Student: The target is a bacterial EfeO-type cupredoxin-like domain-containing protein: MNRFAAAVFFLVTGFAGAAAAETYTLTIKDHKFDPAELKIPAEKAATLVVKNLDATPEEFESKPLRIEKVVPANSEATFQLRALKPGRYKFFGEFHEDSAKGEVIVE

The starting nanobody is: EVQLVESGGGLVQPGGSLTLSCAASGSPIYNYNLAWYRQAPGKKRELVAGILHSGKTLYMDSVKGRFTISRDNAKNSVYLQMNSLRAEDTAVYYCTAHNPGKGGGPDGRYWGQGTLVTVSS

The predicted pose of the binder on its target:
């Protein structure tokens, strides 16, 4: 094997990527989520970033994801999602629920 | 089913203050998210302030520091204290109550008929 043991040592110790959760982004603009349907893999933890590009605050809410958090105007919030079973996990914006809605599709 | 009636609107000079009240009937509102929206002539209705069932409050940027939303569950009412009023605050103000426990659809949001606030010298 390569006598540069540091390289082999990197391969053994550098597999930290398997612990890193993948990041997914939802954007709020004009009181709508983009994308309205966010696909993520089942049974894997993930990081969800919700970016509010509107000049008014919103509350990102999902009972099935156990999230209820205000996202101030022109800001973002980050959530750690547990490994989820396959399914559709609805979410909405409390103050614009007729337009600001969508689903996380876990499959 | 919830019915909402706003009161306290009127004519006020710039720099003045008003307190808007919203009385709810038909159901207790302690689990509802409450909010005030306003609509100026020729403009879209916009969120002014909200108070969540948790007690957390939020405000549009232009009213922060001037307006305060509060609720009194015993009186089944929500209030908007408006200080340092400006001409741009002129609008019809609407009280809303939304029961997110019903899944967050439009069927769970109720609106009052509005109260007019005019800020003019």
């Amino acid at each position: 094997m390569n006598r540069f043991a540091a390289a082999v040592f990197f391969l053994v110790t550098g597999f930290a990527g398997a612990a890193a959760a993948e990041t997914y982004t939802l954007t709020i603009k004009d009181h709508k989520f983009d994308p309205a349907e966010l696909k993520i893999p089942a049974e894997k933890a993930a990081t969800l970033v919700v970016k509010n590009l509107d000049a008014t605050p919103e509350e990102f809410e999902s009972k099935p994801l156990r999230i209820e958090k205000v996202v101030p105007a022109n800001s973002e919030a980050t959530f750690q999602l547990r490994a989820l079973k396959p399914g559709r996990y609805k979410f909405f914006g409390e103050f614009h629920e007729d337009s600001a809605k969508g689903e996380v599709i876990v499959e | 089913e919830v019915q909402l009636v706003e009161s306290g609107g009127g004519l006020v000079q710039p720099g003045g203050s008003l307190t808007l009240s919203c009385a709810a009937s038909g159901s207790p509102i302690y689990n509802y998210n409450l909010a005030w929206y306003r609509q100026a002539p020729g403009k879209k209705r916009e969120l002014v302030a909200g108070i969540l069932h948790s007690g957390k409050t939020l405000y549009m940027d232009s009213v922060k520091g001037r307006f305060t939303i509060s609720r009194d569950n015993a009186k089944n009412s929500v209030y908007l204290q408006m200080n340092s009023l400006r001409a741009e605050d002129t609008a019809v103000y609407y009280c809303t109550a939304h029961n997110p426990g019903k899944g967050g659809g439009p069927d769970g949001r109720y609106w009052g008929q509005g109260t007019l606030v005019t800020v003019s010298s």

All structures and outcomes here are computed predictions, untested by experiment.

Numbering each chain sequentially, what does arginine in place of the binder's His98 do?

Tutor: It is expected to help, and becomes the current lead. In CDR3, histidine hydrogen-bonds to the target's Glu94, whereas arginine forms salt bridges with both Glu94 and Glu97. Its reach and positive charge probably suit this acidic pair, although the binder's Arg109 gives up its own bridge to Glu94.

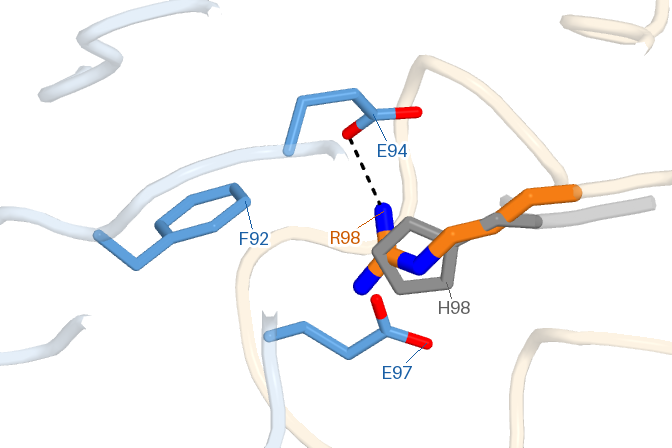
Arginine (orange) in place of His98 (gray), with target residues Phe92, Glu94 and Glu97 (blue). Here and below, any dashes link polar atoms that lie close in one sampled model; the text counts only contacts that most of the models share.

Student: What about proline in place of Arg98, with tyrosine in place of Gly103?

Tutor: The pair is expected to hurt badly. Proline cannot make arginine's salt bridges, and tyrosine adds bulk where CDR3 grazes the target's Phe92. No reliable complex emerges, and this variant cannot separate the two effects.

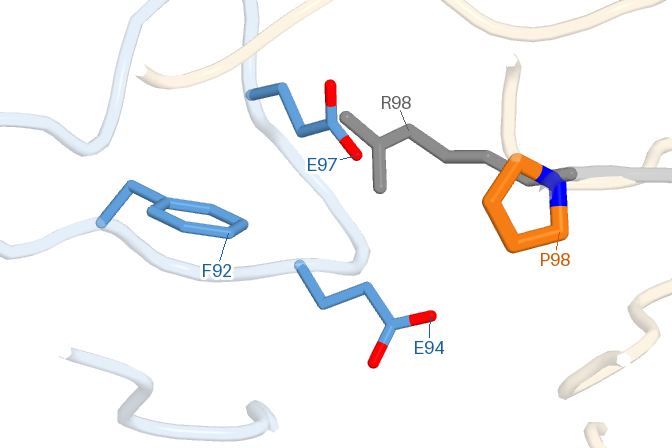
Proline in place of Arg98, with the target's Phe92, Glu94 and Glu97.

Student: And alanine in place of Arg98?

Tutor: That is expected to hurt. Alanine only brushes the target's Glu94, and both salt bridges go, as does the hydrogen bond from the binder's Asn33. The binder's Arg109 regains its bridge to Glu94, apparently without making up the loss.

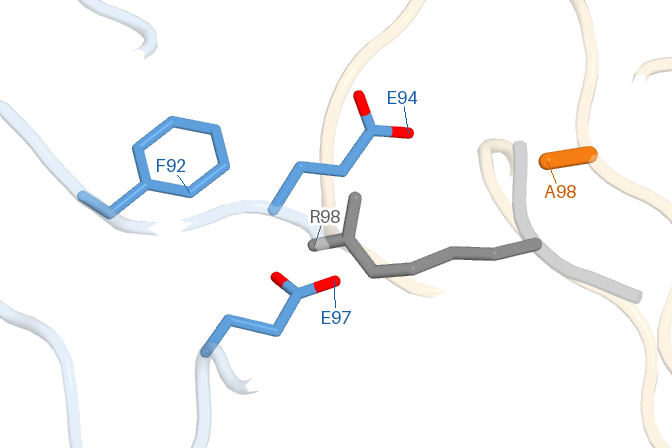
Alanine in place of Arg98, with the target's Phe92, Glu94 and Glu97.

Student: How does arginine in place of Leu58 fare?

Tutor: It is expected to hurt severely. This CDR2 leucine rests against the target's Pro57, Val70 and Phe95. A long, charged side chain probably suits that hydrophobic patch poorly, though the variant's placement is too uncertain to show how.

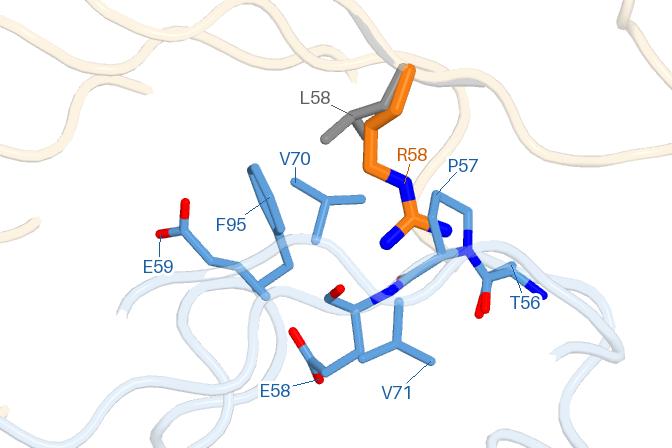
Arginine in place of Leu58, overlaid on the earlier pose, with the target's Pro57, Val70 and Phe95.

Student: What does phenylalanine in place of Arg98 do?

Tutor: This change is expected to hurt. The ring lies against the target's Glu94 and Phe95 but forms no salt bridges, and the binder's Ala35 and Leu52 lose contact with Phe95. Bulk seems a poor substitute for charge here.

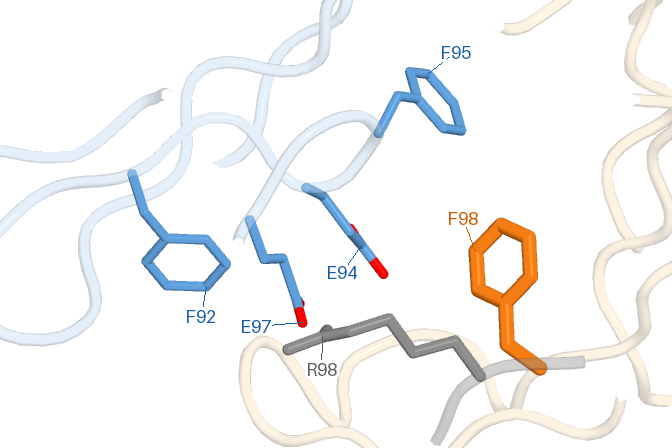
Phenylalanine in place of Arg98, with the target's Glu94, Phe95 and Glu97.

Student: Suppose we have tryptophan in place of Leu52 and lysine in place of Arg98?

Tutor: Together they are expected to hurt greatly, leaving no dependable arrangement. Tryptophan might crowd the target's Phe95, which the CDR2 leucine touches, or lysine might span the two glutamates less well than arginine. Either or both could be responsible.

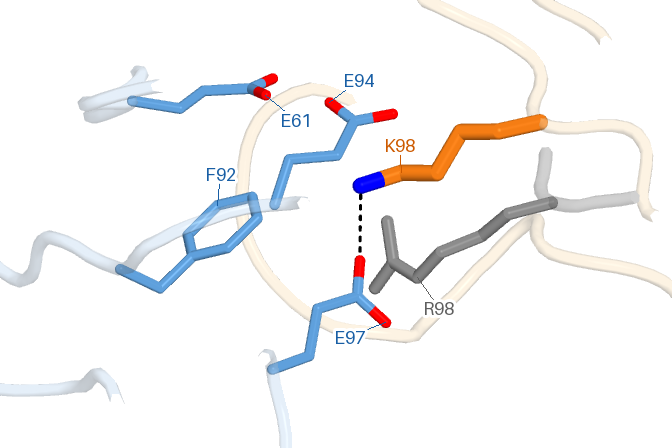
Lysine in place of Arg98, with the target's Glu61, Phe92, Glu94 and Glu97.

Student: And proline in place of Arg98 by itself?

Tutor: Even alone, it is expected to hurt badly, and the binder cannot be placed with confidence. Alanine also removes the charge but costs less, so proline probably distorts the backbone as well.

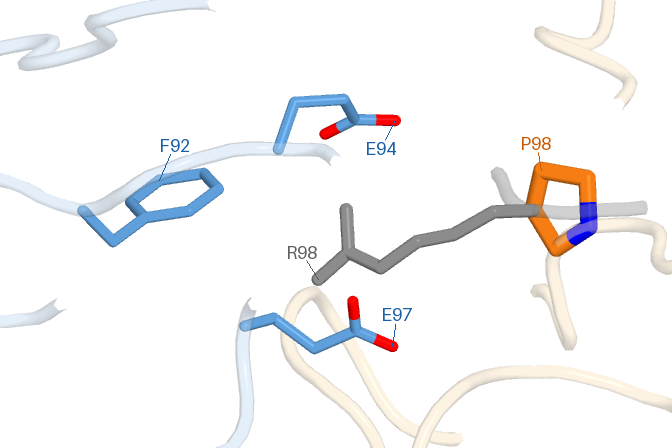
Proline in place of Arg98, overlaid on the earlier pose, with the target's Phe92, Glu94 and Glu97.

Student: In CDR1, what about serine in place of Asn33?

Tutor: Serine is expected to hurt. Both residues hydrogen-bond to the target's Glu94, so the contacts do not explain the difference.

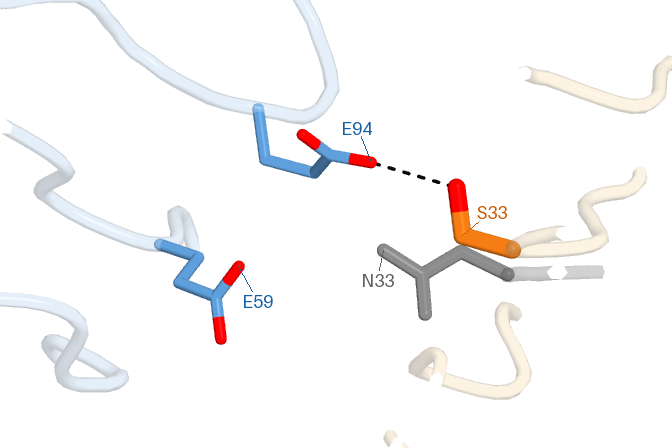
Serine in place of Asn33, with the target's Glu59 and Glu94.

Student: What happens with tyrosine in place of Arg109?

Tutor: It is expected to hurt a great deal. This CDR3 arginine hydrogen-bonds to the backbone of the target's Glu94 and forms a salt bridge with Glu97. The variant has no trustworthy pose, but losing a positive charge beside that acidic loop is a plausible cause.

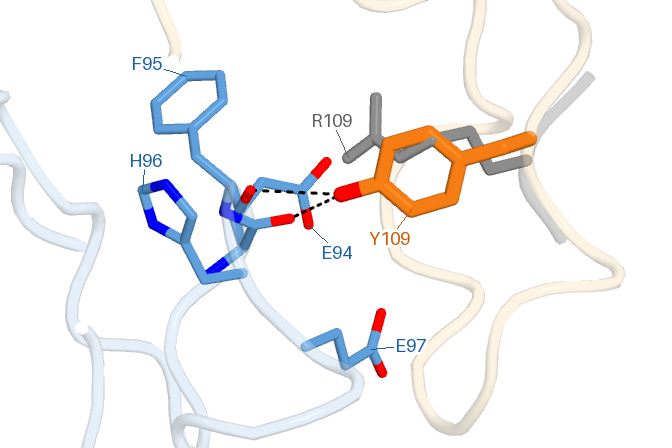
Tyrosine in place of Arg109, with the target's Glu94, Phe95, His96 and Glu97.

Student: And tyrosine in place of Asn33?

Tutor: That is expected to hurt. The hydrogen bond to the target's Glu94 gives way to a glancing contact with Glu68. The binder also loses some packing against the target's Phe95 and Pro57, suggesting that the large ring shifts how it sits.

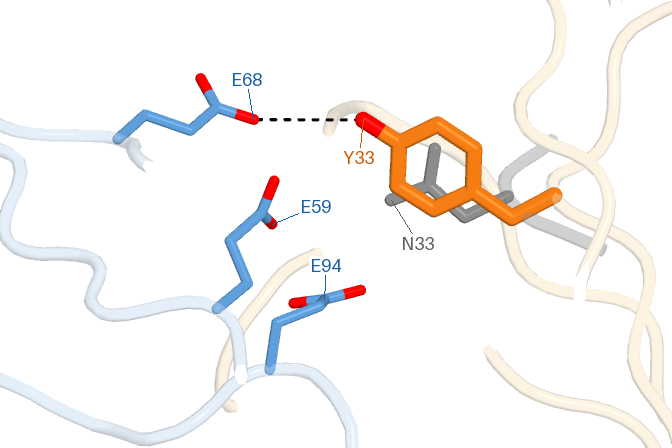
Tyrosine in place of Asn33, with the target's Glu59, Glu68 and Glu94.

Student: How about tyrosine in place of Lys56?

Tutor: Little difference is expected, so the current lead keeps lysine. Tyrosine sits more fully against the target's Val70 from this CDR2 position, but the binder's Asp61 loses a hydrogen bond to the target's Asn74. The two effects may cancel.

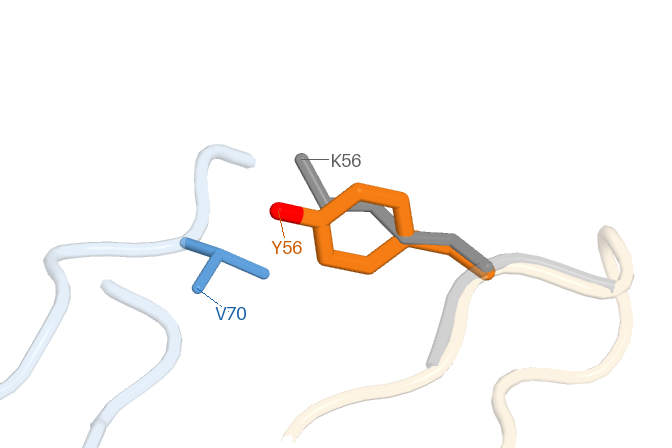
Tyrosine in place of Lys56, with the target's Val70.

Student: What if tyrosine in place of Asn33 comes with arginine in place of Gly105?

Tutor: The combination is expected to be about neutral, and is not kept. Tyrosine again lacks the hydrogen bond to the target's Glu94. Since it hurts alone, Arg105 appears to compensate, perhaps through attraction to the acidic surface. Yet it only skims the target's Glu97, as glycine does, so its contacts leave the reason open.

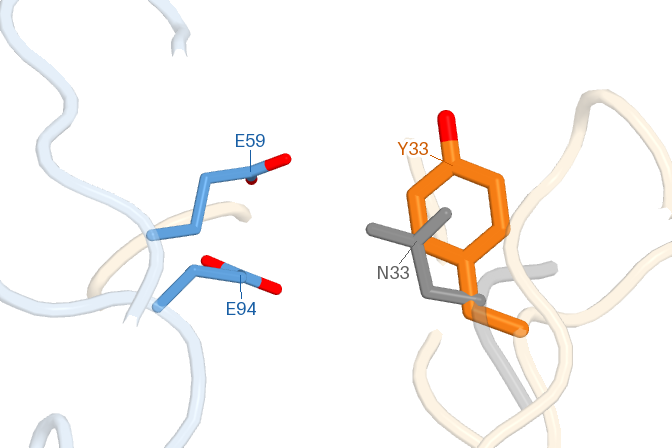
Tyrosine in place of Asn33, with the target's Glu59 and Glu94.

Student: And valine in place of Asn33?

Tutor: It is expected neither to help nor to hurt, and asparagine stays. Valine trades the hydrogen bond for packing against the target's Glu94 and Phe95. Given that serine keeps the bond and fares worse, fit may matter more here than the bond itself.

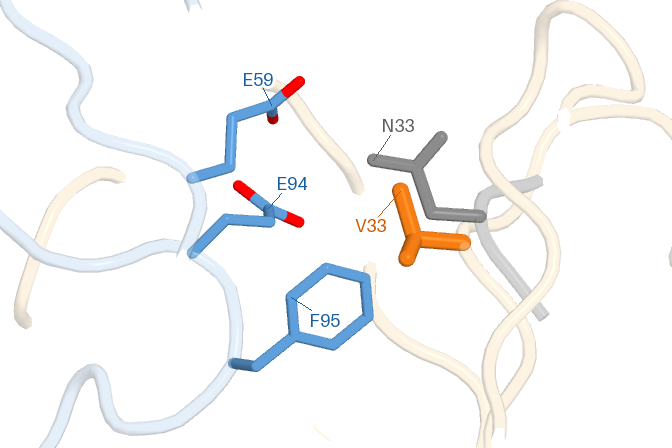
Valine in place of Asn33, with the target's Glu59, Glu94 and Phe95.

Student: What does phenylalanine in place of Gly104 do?

Tutor: This variant is expected to hurt sharply, with no reliable placement on the target. The CDR3 glycine lightly touches the target's Phe92, and there may be too little room for a large aromatic side chain.

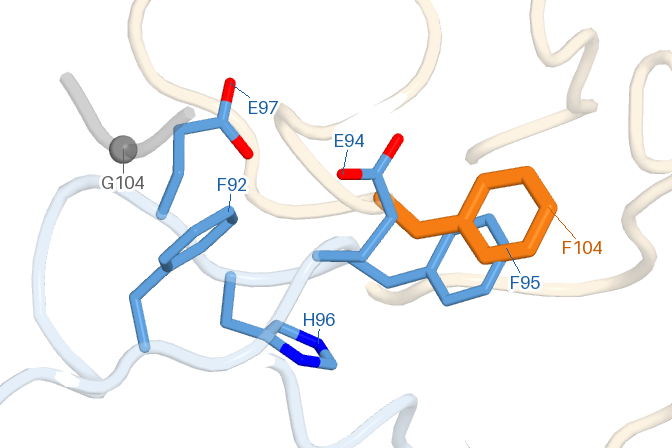
Phenylalanine in place of Gly104, overlaid on the earlier pose, with the target's Phe92, Glu94 and Glu97.

Student: And proline in place of Gly104?

Tutor: Proline is expected to help, and joins Arg98 in the current lead. Where glycine hardly reaches the target's Phe92, proline nestles against Phe92, Glu97 and Lys101. Its compact ring probably fills space that phenylalanine overfills, and may also steady the loop.

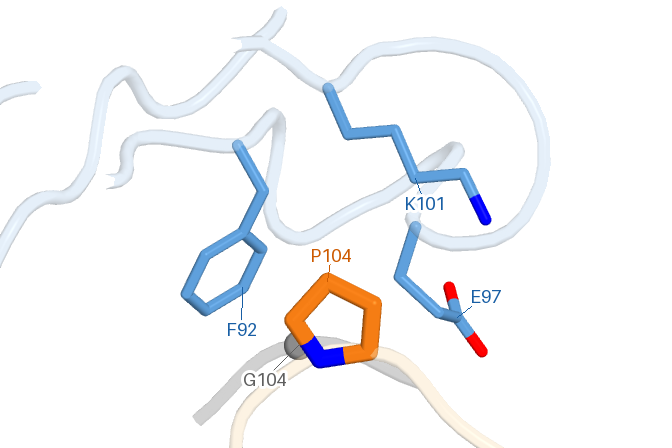
Proline in place of Gly104, with the target's Phe92, Glu97 and Lys101.

Student: What about valine in place of Leu58, with lysine in place of Pro100?

Tutor: These are expected to help, and both enter the current lead. Valine keeps leucine's contacts with the target's Pro57, Val70 and Phe95. In CDR3, proline grazes the target's Glu61 and Glu94, and lysine only Glu61. Extra positive charge may suit that surface, but the contacts show no clear cause, and neither change can be credited alone.

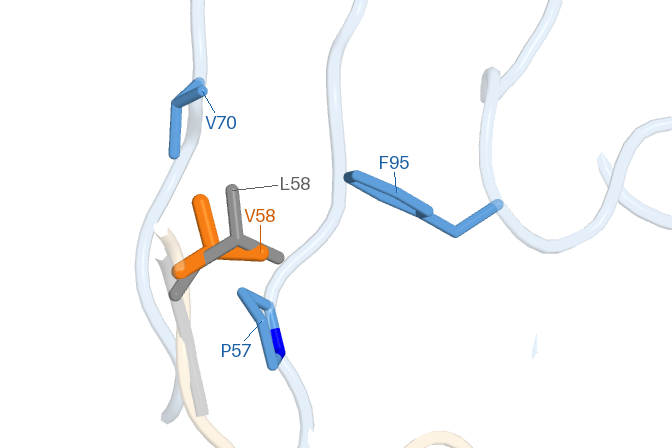
Valine in place of Leu58, with the target's Pro57, Val70 and Phe95.

Student: Which design comes out best overall?

Tutor: The one with Val58, Arg98, Lys100 and Pro104, which is predicted to be far better than the start and has a confidently modelled interface: EVQLVESGGGLVQPGGSLTLSCAASGSPIYNYNLAWYRQAPGKKRELVAGILHSGKTVYMDSVKGRFTISRDNAKNSVYLQMNSLRAEDTAVYYCTARNKGKGPGPDGRYWGQGTLVTVSS

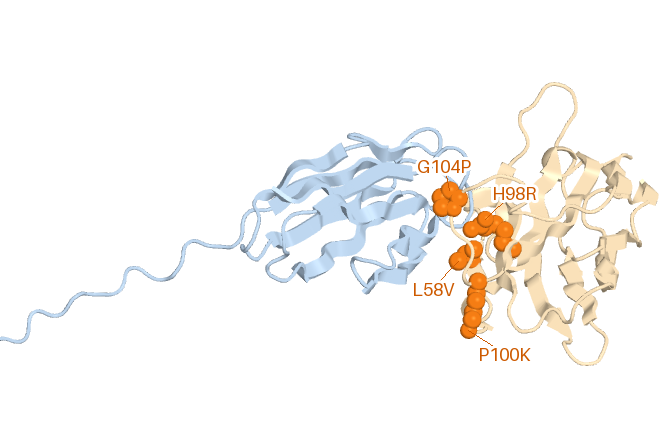
The whole final complex, with the target pale blue, the binder pale orange and side chains that differ from the start as orange spheres.

Student: So what does this target want from a binder?

Tutor: The predictions favor positive charge facing the target's Glu94 and Glu97, supplied by arginines at binder positions 98 and 109. They also favor hydrophobic cover for the target's Pro57, Val70 and Phe95, shared among the binder's Leu47, Leu52 and a valine or leucine at 58, while its Tyr37 hydrogen-bonds to the Phe95 backbone. Proline suits binder position 104, beside the target's Phe92, and asparagine or valine suits 33.

In the binder, they disfavor replacing either arginine with an uncharged residue, especially proline at 98 or tyrosine at 109. They also argue against arginine at 58, phenylalanine at 104, and serine or tyrosine as a lone change at 33.